Interviewer: The target is PTS glucose transporter subunit IIA from Xylanimonas.

Target sequence: MHHPPAGGGGRPRSRGREGAQGRRGHRRHAGGLGRAGHRGHRGRHPGLGHRGPALTGRLAVVAPVAGTVIPLAEIPDPVFSAGLVGPGSAVAPDPAAGGRAVAPVTGTVVKLHPHAYVVAAPDGRGVLVHLGIDTVQLHGEGFELHVAEGDTVEAGQHLVTWDPAAVRSGGRSPVVPVVALDAAADALDDVAAVGTALTTTDVLFSVAPR

Starting minibinder: MSERRRRIFRRLRRYERRFRRKLRRIMRENGLYDPNSEKGRRMIESLYFYMYIVREFFQQRLLA

Structure prediction before any mutation:
């Protein structure tokens, strides 16, 4: 059975992540003393270390579900799609990945409902994850919580088990909006390109320092 | 009230004003505001939930 490529033709590649900036022209020889065996597992800290971090940090937001990036504007909810809750992105869950929903940032679970949660980073920046559209109407059916409000969690930690396929078969969209709260519309960096397939360890977008 | 709390409160008030203005416009432009229609009821339910979530987030920052 042949399924179409996940939007491969529209290869997004915004260079917003400055990927080309890696002073790679002289970066590292394999024999460079900072790499190979003596700190093999450290030679590739993601996004950290090429110079000391700024005093205000960039907040990486990982995809809370595995799936394909879709534009905020295509969410079938005019409140999210018009950006009323805040700037952000969205993920269409991969049907093969099951119903694992994770923390988008390391921090504290400041609000937790079966179908939606907010995690606040230590500096107070919050990220809202909403599992499906109109899923408040399900009253928690099909959602299982693994944490409680007030818990400290790490990015990628499993918070909710749900069933995107059942949400779809019940007539609702399983799309997952991911929104930065109290953020300016232009505060997002490194936004993953539309059509990209992500796992729950991949960055969906970052929030610039505040 | 401290300066930090005043800033957070001002941001919450600004957020609420923008949210309500844009929502009313979107509902008017799309014919979605009718509490007796299915679309109208869903929109109203979503509004309450989203505003509640945002208010709760700001309230926790005000208490911190």
């Amino acid at each position: 059975m042949h399924h179409p490529p996940a939007g491969g033709g529209g290869r997004p590649r915004s260079r917003g992540r400055e990927g080309a900036q890696g002073r790679r022209g002289h970066r590292r020889h394999a024999g460079g003393l900072g790499r190979a065996g003596h700190r093999g597992h450290r030679g590739r800290h993601p996004g950290l270390g090429h110079r000391g971090p700024a005093l205000t940090g960039r907040l990486a937001v990982v995809a809370p579900v595995a799936g394909t990036v879709i534009p905020l504007a295509e969410i079938p909810d005019p409140v999210f799609s018009a950006g009323l809750v805040g700037p952000g992105s969205a993920v269409a869950p991969d049907p093969a990945a099951g119903g694992r929903a994770v923390a988008p940032v390391t921090g504290t679970v400041v609000k937790l409902h079966p179908h939606a949660y907010v995690v606040a980073a230590p500096d107070g920046r919050g990220v809202l994850v909403h599992l499906g559209i109109d899923t408040v109407q399900l009253h928690g059916e099909g959602f299982e919580l693994h944490v409680a409000e007030g818990d400290t969690v790490e990015a990628g930690q499993h918070l909710v088990t749900w069933d995107p396929a059942a949400v779809r078969s019940g007539g609702r969209s399983p799309v997952v909006p991911v929104v930065a709260l109290d953020a300016a519309a232009d505060a997002l960096d490194d936004v993953a390109a539309v059509g990209t397939a992500l796992t729950t360890t991949d960055v969906l977008f970052s929030v610039a320092p505040r | 009230m401290s300066e930090r709390r005043r800033r957070i409160f001002r941001r919450l008030r600004r957020y609420e004003r923008r949210f309500r203005r844009k929502l009313r416009r979107i509902m008017r432009e799309n014919g979605l505001y009718d509490p007796n229609s299915e679309k109208g009821r869903r929109m109203i339910e979503s509004l309450y939930f989203y505003m509640y979530i945002v208010r709760e987030f700001f309230q926790q920052r005000l208490l911190a």

Designer: Every structure and outcome here is a computed prediction, not an assay result.

Interviewer: What do Y15S and F49Q do to the binder?

Designer: The result is expected to be a much weaker binder, with no reliable pose. Phe49, on the second helix, lies against the target's His113, His115, Ala116 and His130, whereas Tyr15, on the first, only grazes the target. Losing the Phe49 ring seems the likelier cost, though the changes come together.

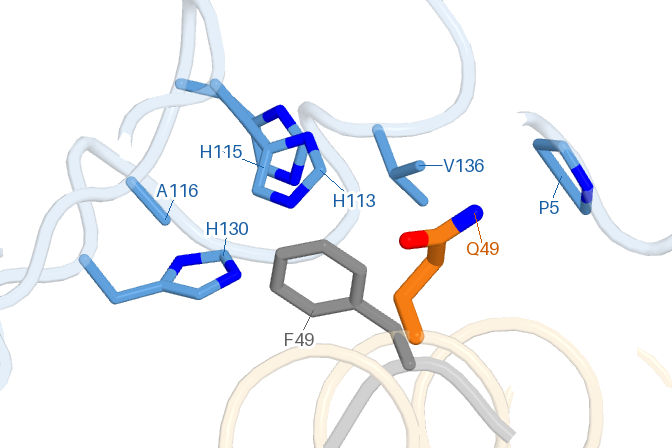
F49Q near the target's His113, His115, Ala116 and His130, with the old side chain gray, the new one orange and target residues blue. Here and below, any dashes link polar atoms that lie close in one sampled model; a bond that most other predictions lack is treated as absent in the text.

Interviewer: And R42P with F57H?

Designer: That pair is computed to be highly unfavorable, and the placement becomes uncertain. It removes Arg42's salt bridge to target Asp134 and puts a more polar ring where Phe57 meets target Gly126 and Leu181. Proline may also distort the second helix.

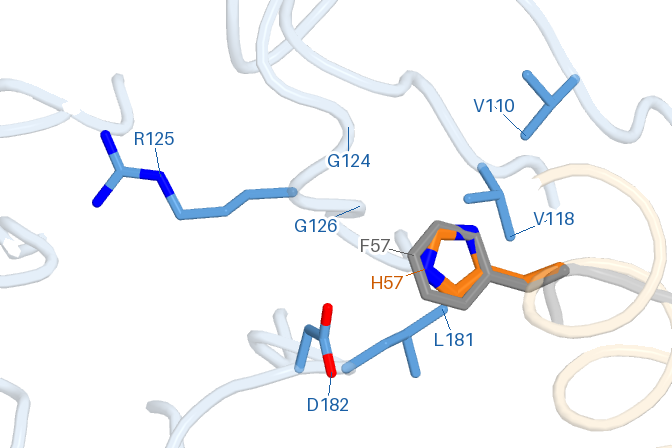
F57H beside the target's Gly126 and Leu181.

Interviewer: How about L23T and R61F?

Designer: A weaker binder is expected. Thr23 hardly reaches target Leu84, which leucine covered, and Phe61 rests on target Gly124 in place of arginine's salt bridge to Asp182. The binder shifts, and its Tyr50 swaps a hydrogen bond with target Asp77 for one with His130.

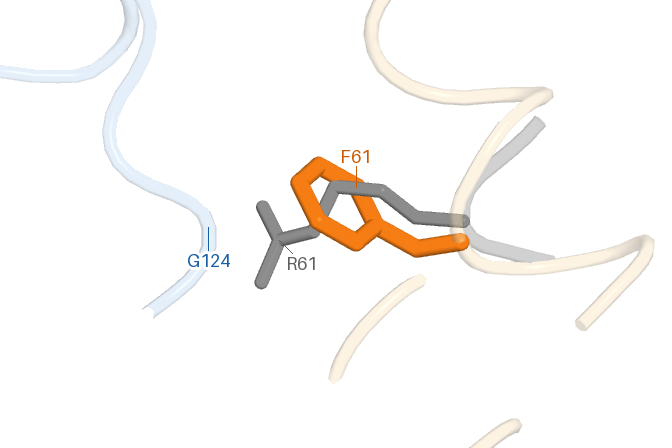
R61F by target Gly124, with the old binder overlaid on the new pose.

Interviewer: What comes of R11M plus L23F?

Designer: They are computed to be very unfavorable, leaving no dependable pose. Methionine cannot keep Arg11's salt bridge to target Asp182, and phenylalanine may be too bulky where Leu23 meets target Leu84. The two effects cannot be separated.

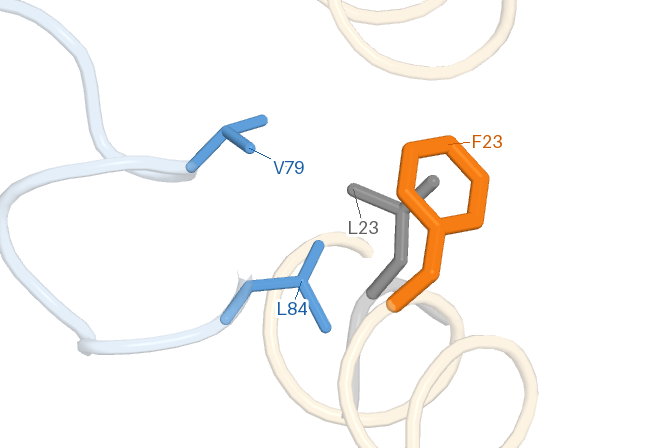
L23F near the target's Val79 and Leu84.

Interviewer: What about F57W and Q60Y?

Designer: This design is expected to be a stronger binder and becomes the baseline. In a shifted pose, Trp57 keeps phenylalanine's contacts with target Gly126 and Leu181 and adds Val110, Val118, Ala120, Gly124 and Arg125. Tyr60 lies on target Val110, as glutamine did. Larger rings plausibly cover this mostly nonpolar patch better, although neither change appears alone.

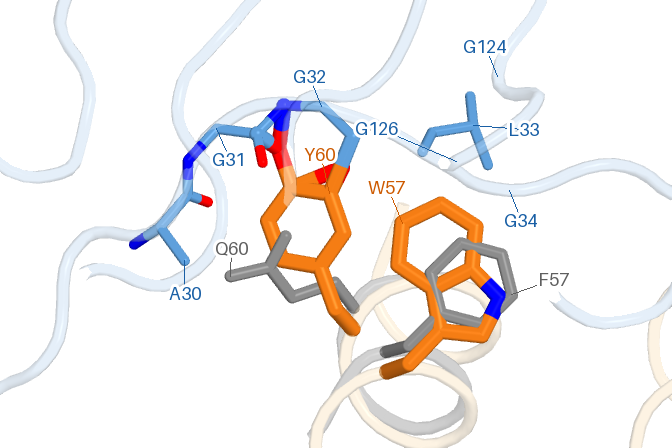
F57W and Q60Y with target Gly124, Gly126 and Ala30 through Gly34, the old binder overlaid on the new pose.

Interviewer: How do R11L and Y52L compare with that?

Designer: Predicted binding is about the same, so the baseline stays. Leu11 gives up the salt bridge to target Asp182, and Leu52 only brushes target His113. As the pose moves, binder Glu56 and Trp57 form hydrogen bonds to His113 and Asp182 respectively, perhaps compensating. The Arg11 salt bridge therefore looks dispensable here.

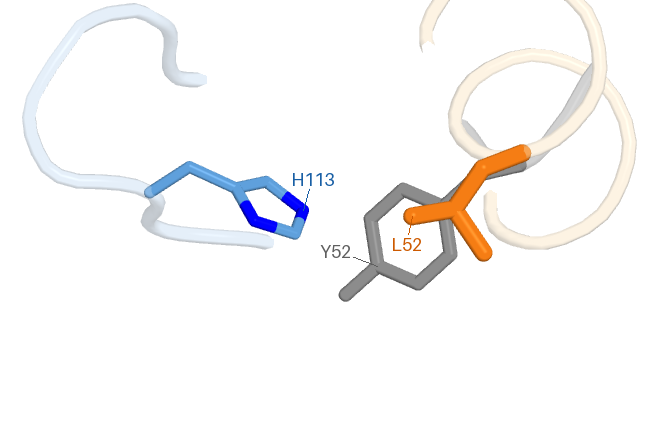
Y52L at target His113, with the old binder overlaid on the new pose.

Interviewer: And R14L with N36S?

Designer: They are computed to be roughly neutral and are not kept. Neither position, in the first helix and the connecting loop, holds a steady target contact before or after. With a shift in pose, binder Trp57 trades target Val110 and Ala120 for Asp182.

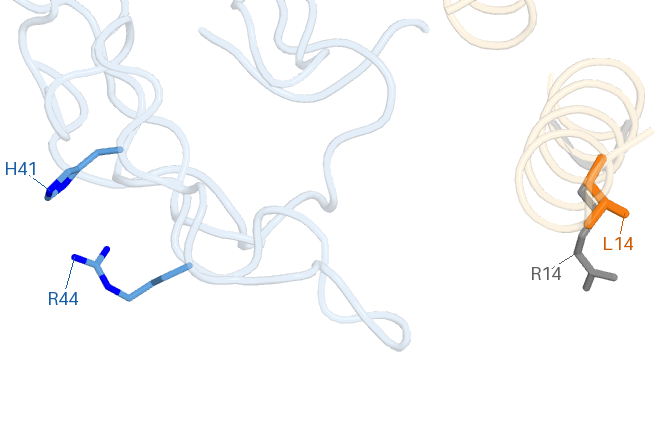
R14L with the target's His41 and Arg44.

Interviewer: What happens with L63A and A64Q?

Designer: The pair is computed to be favorable and joins the baseline. The pose shifts, but these residues at the binder's C-terminus have no lasting target contact in either version, so contacts do not explain the gain.

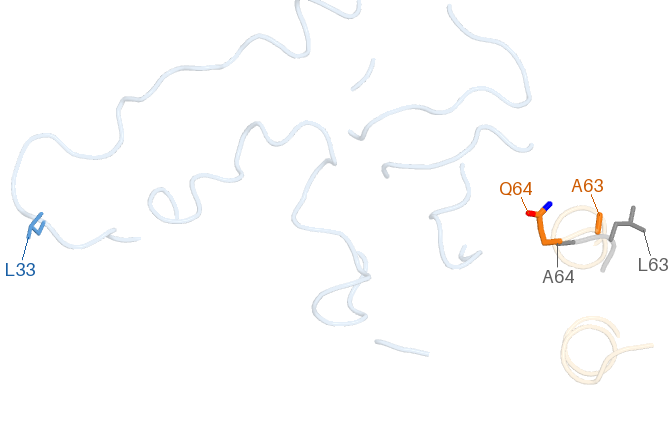
L63A and A64Q with target Leu33.

Interviewer: What of K22R and R61F?

Designer: Expect a far weaker binder. Arg22 sits on target Leu84, as lysine did. In this baseline, Arg61 hydrogen-bonds to the backbone of target Gly124; Phe61 touches that residue but cannot make the bond. The binder moves, and its Tyr52 loses a hydrogen bond to target His113. Removing the positive charge near target Arg210 is apparently not enough to compensate.

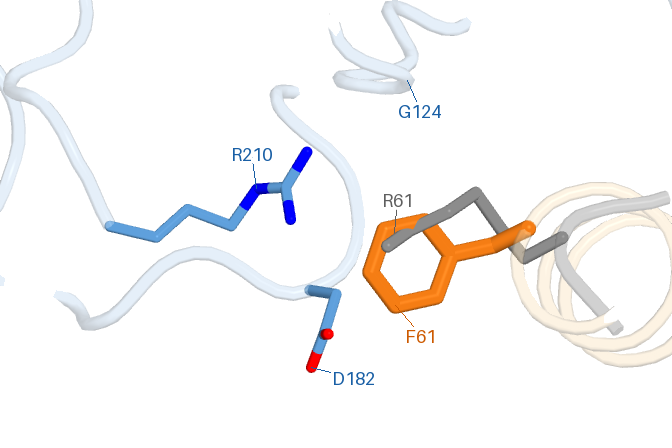
R61F among the target's Gly124, Asp182 and Arg210.

Interviewer: How do Y15K and L23R fare?

Designer: They yield what is expected to be a stronger binder, and both are carried forward. Where tyrosine only skimmed the target, Lys15 hydrogen-bonds to the backbone of Leu84. Arg23 gives up leucine's faint contacts, while binder Arg18 and Tyr50 settle onto target Leu84 and Val85 respectively. A long, flexible hydrogen-bond donor may suit this loop's backbone, though the credit belongs to the pair.

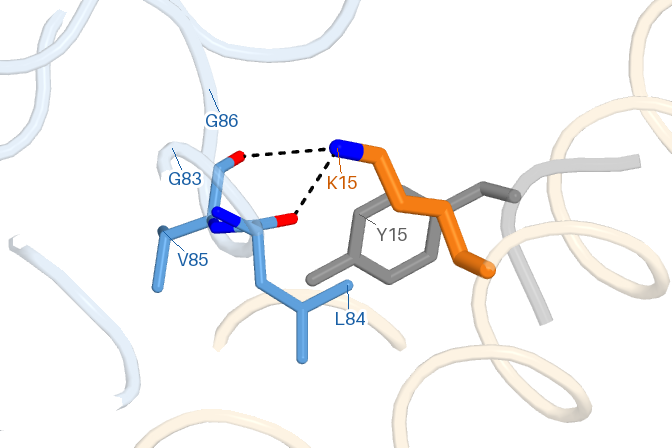
Y15K beside the target's Gly83, Leu84, Val85 and Gly86.

Interviewer: And R18I with R61H?

Designer: These are computed to be strongly unfavorable. The shorter Ile18 scarcely reaches target Leu84, where arginine lay. His61 actually gains packing and a backbone hydrogen bond at target Gly124, which Arg61 now only grazes. The loss at position 18 may matter, but contacts hardly explain so large a drop.

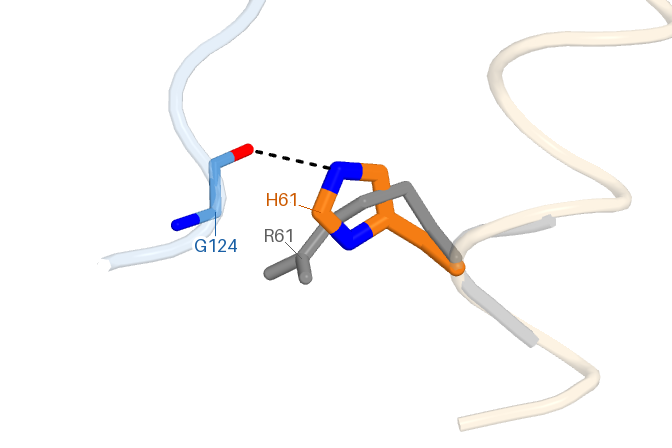
R61H at target Gly124, with the old binder overlaid on the new pose.

Interviewer: What do R11H and M43Y bring?

Designer: The design is expected to be a weaker binder. His11 loses the salt bridge to target Asp182. Tyr43 keeps methionine's contact with target Pro78 and adds a hydrogen bond to Asp77, but the pose shifts, and binder Arg18, Leu47 and Tyr50 leave target Leu84, Val79 and Val85. Since round six tolerates losing Arg11, that disturbed packing is the likelier cause.

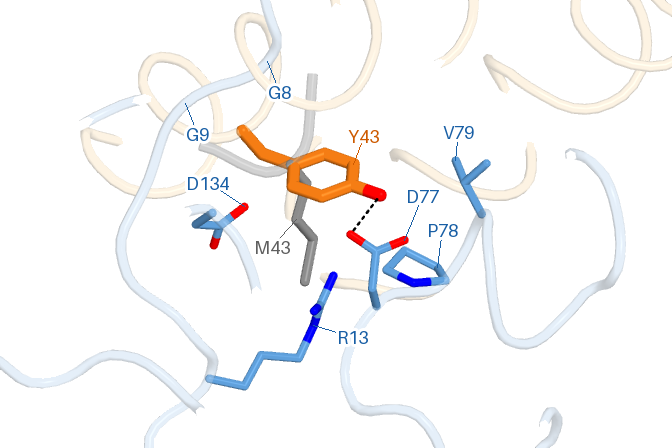
M43Y near the target's Asp77, Pro78, Val79 and Asp134.

Interviewer: What about Y52F and R61M?

Designer: The computed effect is very unfavorable, with no trustworthy pose. Phenylalanine lacks the hydroxyl that Tyr52 offers target His113, and methionine removes a charge near target Gly124. Leucine at 52 is tolerated in round six, which casts some suspicion on position 61, albeit in a different baseline.

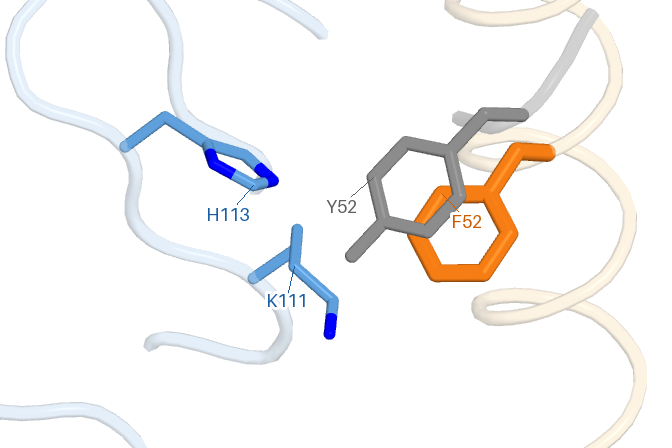
Y52F by the target's Lys111 and His113.

Interviewer: And I26P with R61Y?

Designer: A much weaker binder is expected, and no clear pose emerges. Ile26 rests on target Pro78, and proline there probably disrupts the first helix. Tyr61 replaces an arginine that has little direct contact, and its share of the loss is unclear.

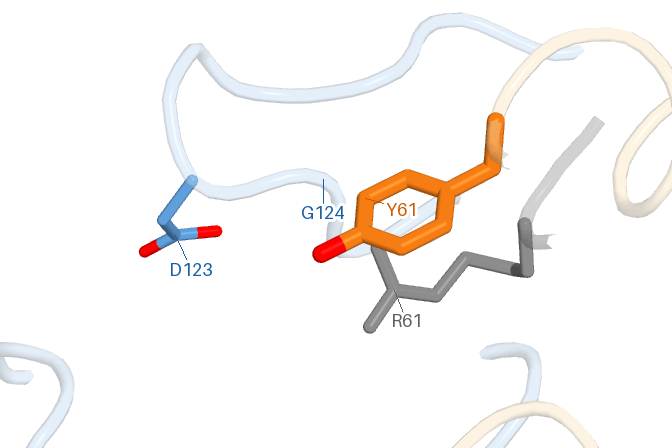
R61Y near the target's Asp123 and Gly124.

Interviewer: How do K22M and Y33K turn out?

Designer: They are computed to be favorable and enter the baseline. Met22 loses lysine's hydrogen bond to the backbone of target Pro78 but still covers Pro78, Val79 and Leu84. An uncharged side chain plausibly suits that greasy surface better. Loop position 33 has no steady target contact either way, though it could contribute indirectly.

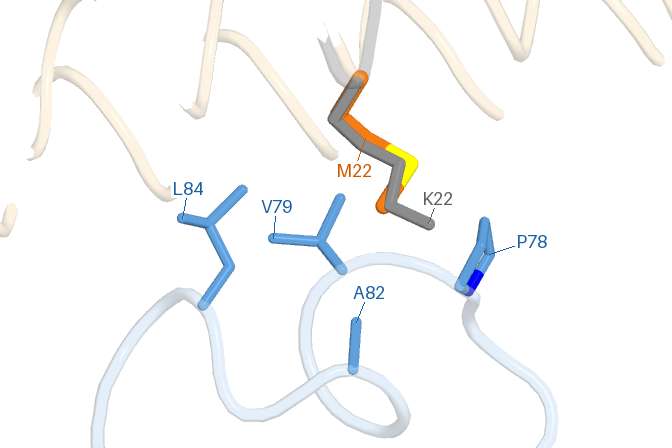
K22M against the target's Pro78, Val79, Ala82 and Leu84.

Interviewer: What about E45Y and V54Y?

Designer: That combination is expected to be a weaker binder. Tyr45 touches target Val136 and Gln137, as glutamate did. Tyr54, replacing a valine that just brushes target Val85, reaches Leu181 and hydrogen-bonds to Asp182. However, binder Arg42 loses its backbone hydrogen bond to target Gln137. That may matter, but the added contacts bring no net gain.

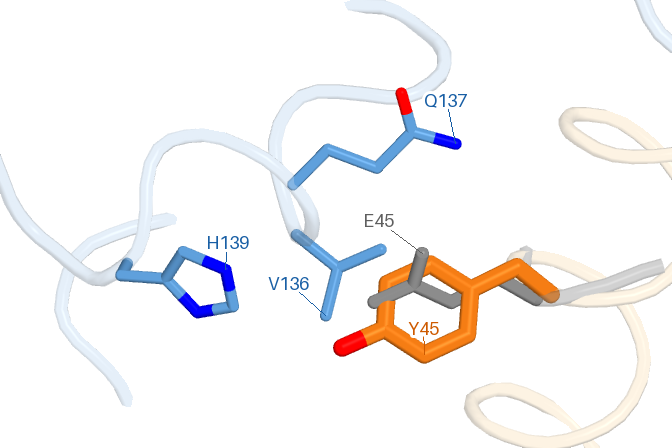
E45Y beside the target's Val136, Gln137 and His139.

Interviewer: Which design comes out best overall?

Designer: The baseline from round fifteen, carrying Y15K, K22M, L23R, Y33K, F57W, Q60Y, L63A and A64Q. It is expected to be a far stronger binder than the start, and its interface is predicted with confidence.

Final sequence: MSERRRRIFRRLRRKERRFRRMRRRIMRENGLKDPNSEKGRRMIESLYFYMYIVREWFQYRLAQ

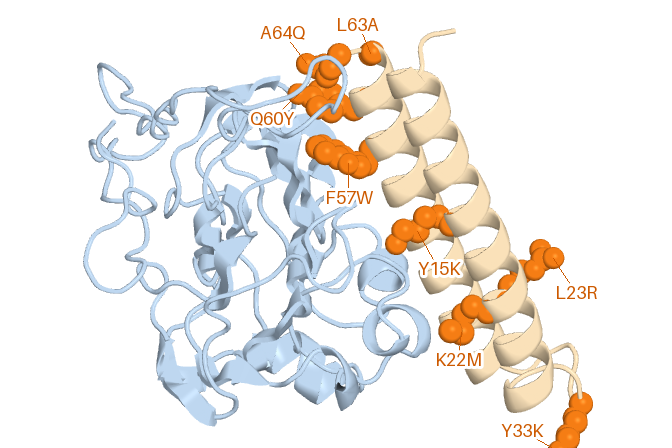
The whole final complex, with the target pale blue, the binder pale orange and side chains that differ from the start as orange spheres.

Interviewer: So what does this target want from a binder?

Designer: The predictions favor aromatic side chains along the second helix. Phe49 lies on the target's histidine cluster, and Tyr50 covers target Val79, Phe80 and Val85 while hydrogen-bonding to Asp77. Trp57 and Tyr60 spread over the patch around target Val110, Ala120 and Leu181.

The target's Pro78, Val79 and Leu84 suit nonpolar partners, supplied by binder Phe19, Met22, Ile26, Met43 and Leu47, with the long Arg18 alongside. Polar links complete the interface: binder Lys15 to the backbone of target Leu84 and Val85, Arg42 to Gln137, Ser46 to Asp134, Tyr52 to His113, and Glu56 to Lys111.

The predictions argue against prolines in the helices, more polar replacements at 49 and 57, and extra bulk that gains a contact while unsettling others. They also favor keeping Arg61: every design replacing it fares worse, though always with a second change and for reasons the contacts leave unclear.